# Redesigning a minibinder against a Streptomyces ADP-ribosylglycohydrolase family protein

The binder covered a largely helical surface of its target, an ADP-ribosylglycohydrolase family protein from Streptomyces. Aromatic and aliphatic side chains lay there among polar groups, beside an N-terminal loop. The 85-residue binder met this surface mainly with its second and third helices and the loop between them.

Target sequence: MIDVPPAALDSLYGLAFGDAFGDRWFGILRRDGDAALAARTLPREHPWRWSDDTAQALVLVRELAEGGGTVDQDRLALRLAAAYAADTHRGYGASMHDVLRRIGAGEPWREVVAGQFGGQGSWGNGAAMRAAPLGAWHAADLDVVVEQAARQGMVSHHHPEAVAGAVAVALAAAHATRSRGGPRPARPDFLRAVAERLPDSDVRSGVLVAARMPDHTSVRH

Starting binder: GDEEIREAIKEYIEASIKFFEDVRDDPGVTDPELKEFLSEATSNTKNILELLEFVKNIDLERFLKELTNYMDEAVAIIKAFLGIN

In silico complex, binder last:
Amino acid sequence: MIDVPPAALDSLYGLAFGDAFGDRWFGILRRDGDAALAARTLPREHPWRWSDDTAQALVLVRELAEGGGTVDQDRLALRLAAAYAADTHRGYGASMHDVLRRIGAGEPWREVVAGQFGGQGSWGNGAAMRAAPLGAWHAADLDVVVEQAARQGMVSHHHPEAVAGAVAVALAAAHATRSRGGPRPARPDFLRAVAERLPDSDVRSGVLVAARMPDHTSVRH
Amino acid sequence: GDEEIREAIKEYIEASIKFFEDVRDDPGVTDPELKEFLSEATSNTKNILELLEFVKNIDLERFLKELTNYMDEAVAIIKAFLGIN
């Protein structure tokens, strides 16, 4: 058993208990139980699966705890592959199925990941969502957040945009952690703070565009 | 004390996993959307068990509160699919 910093544990709780079901399933509750209509509107080729984010986040937190706050990439690769092998039905994307199966079969992760297609602008969410507890863990040192989020992301996604996405999520979690107990920053200020330390990327440009857009809807927390 | 509370929570999680599996595997449950939800709930509840088993400094009272809310929401979703109260 390991000790996890409280802020990282709070982030894990959000993934495991609060965000696990997502808006799709809560939408079914609010819709007076018309399951036939809900089933007809749900995409079949992109199932609403969310449990892999939590499983991957748990693996990453375990790695951070046993690595003294840092990621050993060889060890993380093997742990992700082992968690995948233990339950392949957690809603992993096609790219993650291929990568984690091959690493588990003994292929070196650097070679497996280097062979990924950096497809038609796709940068995948898998490496990004698991990075939130890492950002919360290292909230006191944003340079460590950037470094370690990138290191963990590269284990499964070599495309620079996927890595930038993981860094963005980790920085967002870090800034959220730093703001706890005080006033919430305005959305434009929050997004500009996230963008400040992002590598040059389409992700960074998108965050800056979002920071300039009018706030038409409030997301209450 | 805390070891007894932790074991009781573990047993509750394990019972919850079995409940989700039993409903999913029931011959009368044929809705593919409900089966997909139950498979996701089963997998994620196993994630929650792992969290309890490897994190030492869990606030067990808060953890149980979060788990109870999670299970209440999951059961409500199942009831909505099945059309029961």

All structures and outcomes here were computed, with predictions taking the place of laboratory measurements. Every edit was made in the binder.

## Trial 1. Arg62Lys

Arg62Lys left predicted affinity about the same. Like arginine, lysine formed a salt bridge with target Asp10 and rested against target Tyr13, so either long, positive side chain seemed adequate. The starting design was retained.

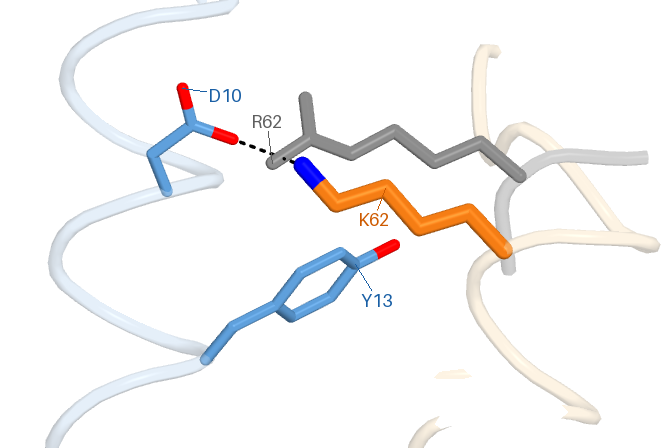
Arg62Lys beside target Asp10 and Tyr13, with the old side chain in gray, the new one in orange and target residues in blue. Here and below, any dashes link polar atoms that lie close in one sampled model; some don't hold up in repeat predictions, and the text doesn't count them.

## Trial 2. Asn44Gln

Asn44Gln increased predicted affinity. In the binder's second helix, asparagine had hydrogen-bonded to the backbone of target Ala16. Glutamine kept that bond and added bonds to the target's Leu15 backbone and Thr54, while giving up contact with target Trp50. Its extra methylene probably brought the amide within better reach of these partners. This became the best design so far.

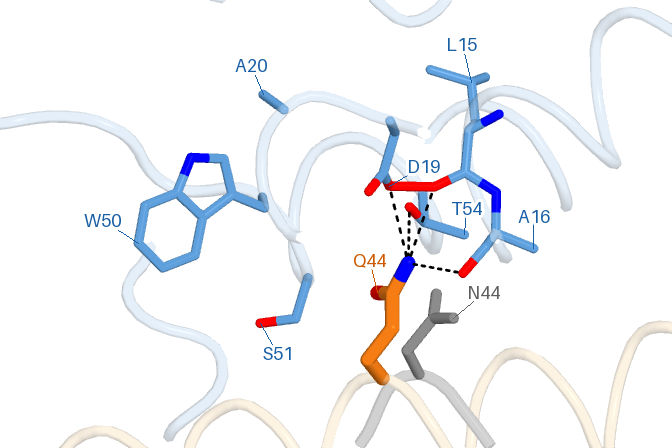
Asn44Gln with target Leu15, Ala16, Trp50, Ser51 and Thr54.

## Trial 3. Arg62Lys

Tried again, now alongside Gln44, Arg62Lys ranked level with the best design so far. The salt bridge to target Asp10 and the contact with target Tyr13 both survived, and the edit was set aside.

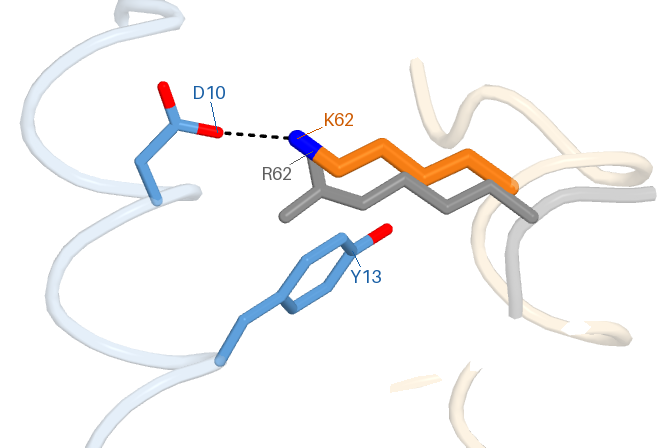
Arg62Lys near target Asp10 and Tyr13.

## Trial 4. Phe37His and Val55Leu

Together, Phe37His and Val55Leu ranked far lower. Binder Phe37 had lain against target Phe21, and Val55, in the binder's loop, against target Val4 and Leu9. The variant could not be placed reliably on the target, so its contacts offered no explanation, and neither edit could be singled out.

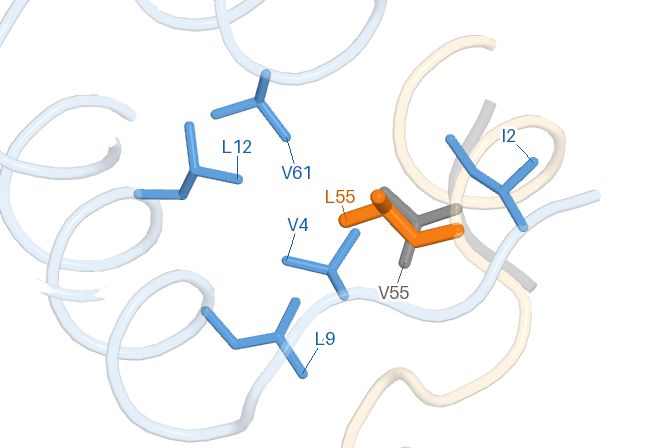
Val55Leu among target Ile2, Val4, Leu9 and Leu12.

## Trial 5. Asn47Gly and Lys56Arg

Predicted affinity fell sharply with Asn47Gly and Lys56Arg. Binder Asn47 had hydrogen-bonded to the target's Ser51 backbone and touched its Thr54 and Ala55; glycine only grazed target Leu58. Nearby, binder Glu40 and Gln44 lost their bonds to target Ser51 and Thr54, respectively.

The new arginine gained a salt bridge to target Asp3 and a bond to the target's Met1 backbone. Glycine, which removes a side chain and tends to destabilize helices, was thus the likelier cause, although the edits were not separated.

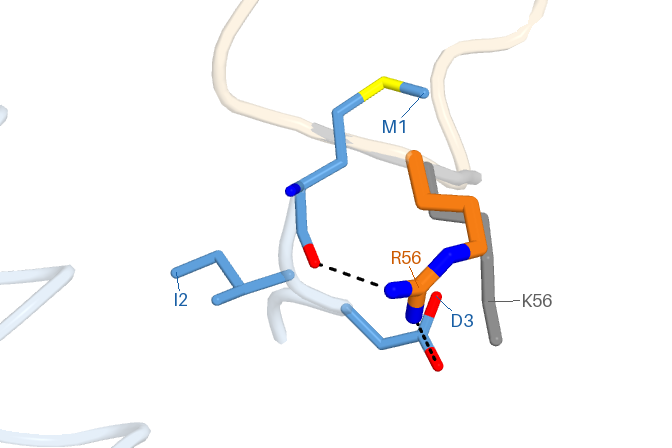
Lys56Arg beside target Met1, Ile2 and Asp3.

## Trial 6. Leu51Ser

Leu51Ser ranked far below the best design so far. In the binder's second helix, leucine had nestled against target Tyr13 and Leu58. With serine, no dependable arrangement of the complex emerged. A small, polar side chain probably could not fill this hydrophobic site.

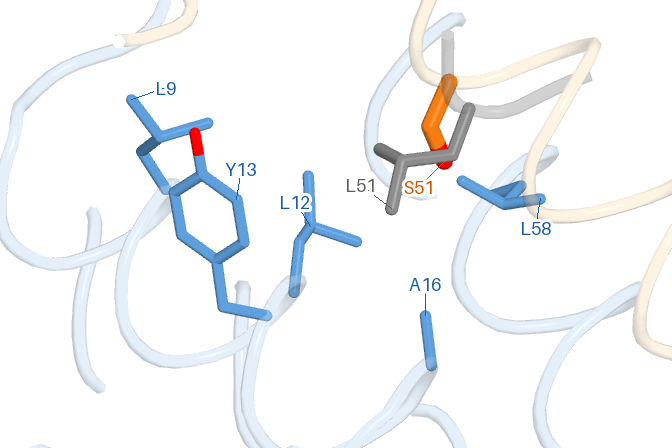
Leu51Ser amid target Leu9, Leu12, Tyr13, Ala16 and Leu58.

## Trial 7. Phe37Glu

Phe37Glu made little difference to predicted affinity. Phenylalanine had touched target Phe21, whereas glutamate hydrogen-bonded to target His46 and lay along target Pro47 and Trp48. The new contacts may have offset the lost one, suggesting that an aromatic ring was optional here. The edit was not kept.

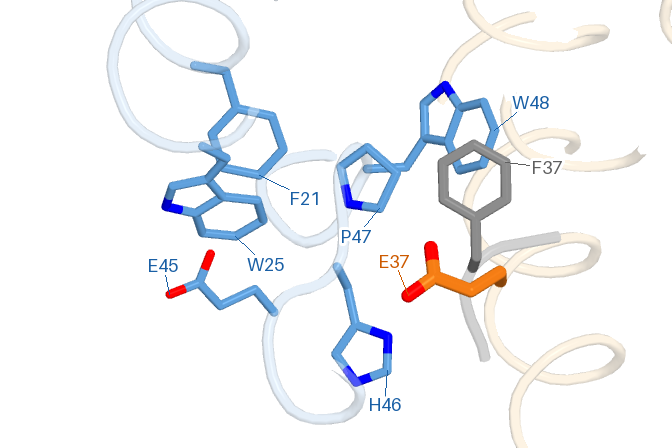
Phe37Glu with target Phe21, His46, Pro47 and Trp48.

## Trial 8. Ala74Val and Gly83Trp

With Ala74Val and Gly83Trp, the ranking held steady. Neither original residue had made consistent contact with the target. Valine, in the binder's third helix, just brushed target Phe21, and tryptophan, near the binder's C terminus, met target Ala36. The added bulk brought no clear benefit and was not carried forward.

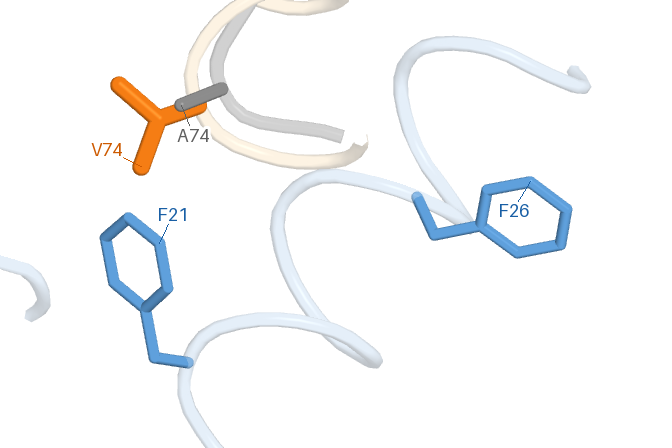
Ala74Val near target Phe21 and Phe26.

## Trial 9. Leu51His and Leu82Phe

Leu51His with Leu82Phe greatly decreased predicted affinity. Binder Leu51 had contacted target Tyr13 and Leu58, while binder Leu82 had no stable target partner. The variant's placement was too uncertain to interpret. Polar histidine may have suited the hydrophobic site poorly, as serine apparently had, but Leu82Phe could also have contributed.

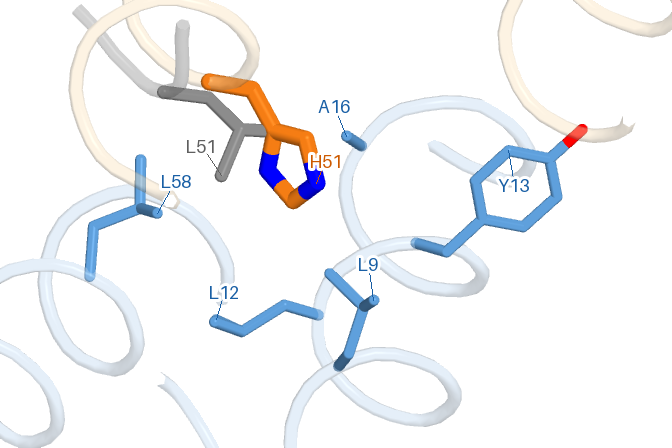
Leu51His among target Leu9, Tyr13, Ala16 and Leu58.

## Trial 10. Glu66Lys and Glu73Arg

The pair Glu66Lys and Glu73Arg ranked higher. These glutamates in the binder's third helix had touched target Phe17 and Phe26, respectively, and their replacements kept those contacts. Lysine added a salt bridge to target Asp19 and contact with target Tyr13. Arginine hydrogen-bonded to the backbone of target Phe17 and Gly18. Elsewhere, binder Asp31 and Glu33 formed salt bridges with target Arg40.

Positive side chains plausibly complemented the target's carboxylate and backbone carbonyls better, though neither edit could be credited alone. Both joined Gln44 in the best design so far.

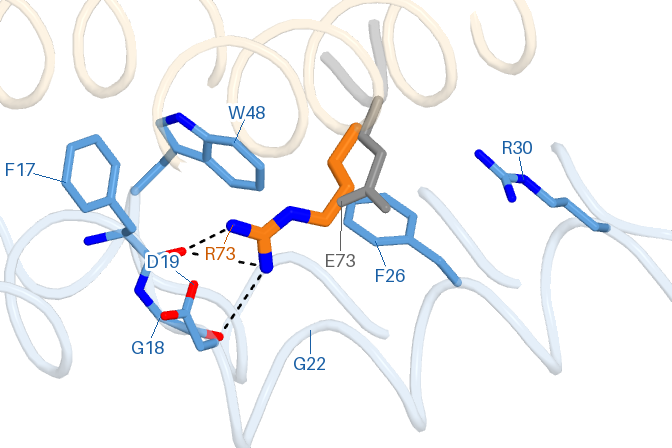
Glu73Arg with target Phe17, Gly18, Asp19 and Phe26.

## Trial 11. Gln44His and Tyr70Phe

A large drop in predicted affinity followed Gln44His and Tyr70Phe. Histidine touched target Phe21 and Trp50 but made none of glutamine's hydrogen bonds to target Leu15, Ala16 and Thr54. Binder Tyr70 had leaned on target Phe17 and Trp48 and hydrogen-bonded to the latter; phenylalanine, lacking the hydroxyl, contacted target Phe17 and Phe21 instead. Either loss of hydrogen bonding could have mattered.

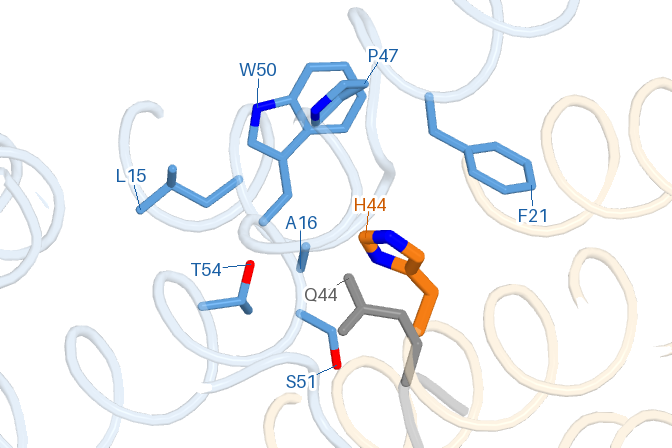
Gln44His near target Leu15, Ala16, Phe21, Trp50 and Thr54.

## Trial 12. Leu51Asn and Ile77Glu

The design carrying Leu51Asn and Ile77Glu ranked much lower. Binder Leu51 had sat against target Tyr13 and Leu58, and binder Ile77 against target Trp25 and Trp48. No trustworthy complex was predicted. Both edits put polar groups at hydrophobic contacts, a plausible cost, but their effects could not be told apart.

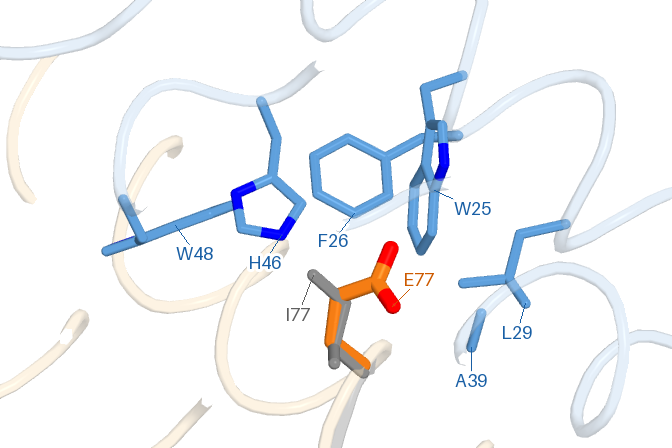
Ile77Glu near target Trp25 and Trp48, with the variant laid onto the earlier design's pose.

## Trial 13. Gln44Met

On its own, Gln44Met decreased predicted affinity steeply. Methionine occupied much the same site, touching target Ala16, Trp50, Ser51 and Thr54, but lost the hydrogen bonds to target Leu15, Ala16 and Thr54. Since the two side chains are similar in length, the amide was probably what this site needed.

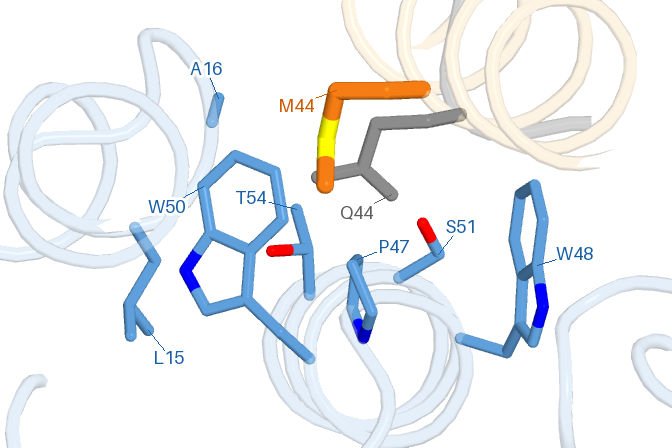
Gln44Met with target Leu15, Ala16, Trp50, Ser51 and Thr54.

## Trial 14. Phe54Gln

Predicted affinity was essentially unchanged by Phe54Gln. At the end of the binder's second helix, glutamine preserved the backbone-to-backbone hydrogen bond with target Ile2 and the contacts with target Ile2 and Arg62. It also bonded to the target's Leu58 backbone. The ring appeared dispensable, but phenylalanine stayed in the best design so far.

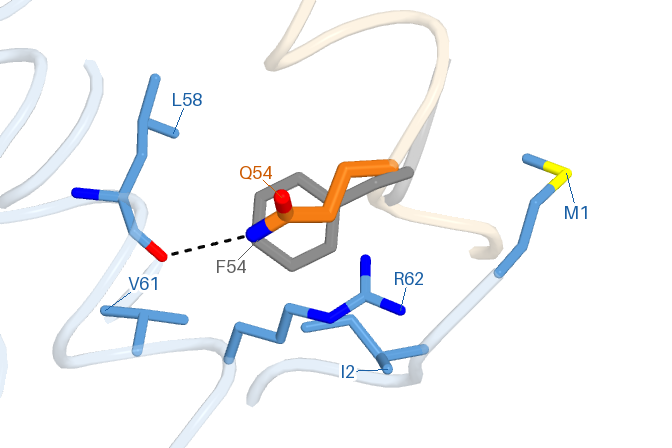
Phe54Gln beside target Ile2, Leu58 and Arg62.

## Trial 15. Gln44Tyr

Gln44Tyr ranked far lower. Glutamine had bonded to target Leu15, Ala16 and Thr54, whereas the tyrosine variant found no convincing position on the target. A bulky, rigid ring presumably could not reproduce the amide's hydrogen bonds, in keeping with the histidine and methionine variants.

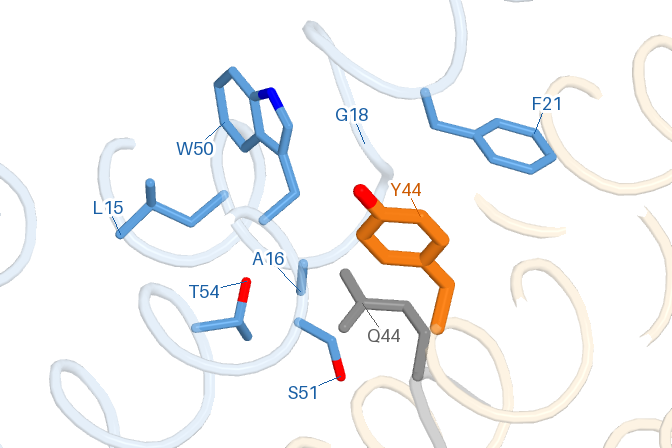
Gln44Tyr among target Leu15, Ala16, Trp50, Ser51 and Thr54.

## Trial 16. Tyr70Asn

Tyr70Asn lowered predicted affinity. Asparagine still touched target Phe17 and Trp48 but lost tyrosine's hydrogen bond to the latter, and binder Arg73 lost its bond to the target's Gly18 backbone. Tyrosine's reach and hydroxyl probably suited this aromatic patch better, so it was retained.

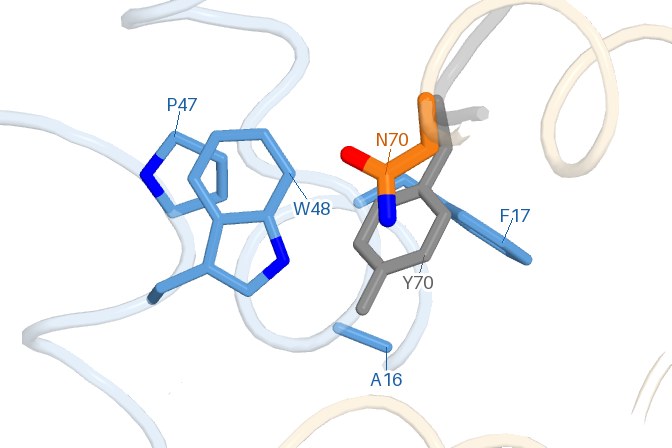
Tyr70Asn near target Phe17 and Trp48.

## What the target wants from a binder

The best design overall came from trial 10 and carried Asn44Gln, Glu66Lys and Glu73Arg. It ranked far higher than the start, and its interface was predicted with confidence.

Final binder: GDEEIREAIKEYIEASIKFFEDVRDDPGVTDPELKEFLSEATSQTKNILELLEFVKNIDLERFLKKLTNYMDRAVAIIKAFLGIN

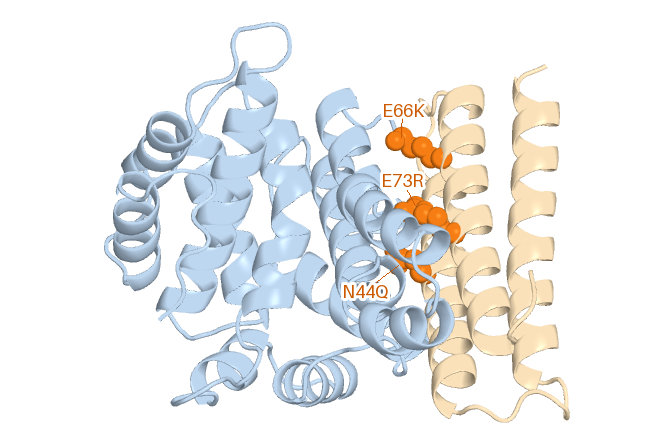
The final complex, with the target in pale blue, the binder in pale orange and side chains that differ from the start as orange spheres.

The predictions favored a hydrophobic core supported by well-placed hydrogen bonds. The clearest preferences in the binder were leucine at 51, against target Tyr13 and Leu58, and glutamine at 44, reaching the target's Leu15 and Ala16 backbone and Thr54. Tyrosine was preferred at binder position 70, beside target Phe17 and Trp48. Binder Lys66 and Arg73 were favored as a pair, facing the target's Asp19 and nearby backbone.

Other binder positions were more forgiving: 62 accepted either arginine or lysine opposite target Asp10, while 37 tolerated glutamate and 54 glutamine.

The predictions argued against polar residues at binder position 51 and against replacing the amide at 44 with methionine or a ring. Keeping binder Asn47, Val55 and Ile77 also looked prudent, although each was changed only alongside another edit.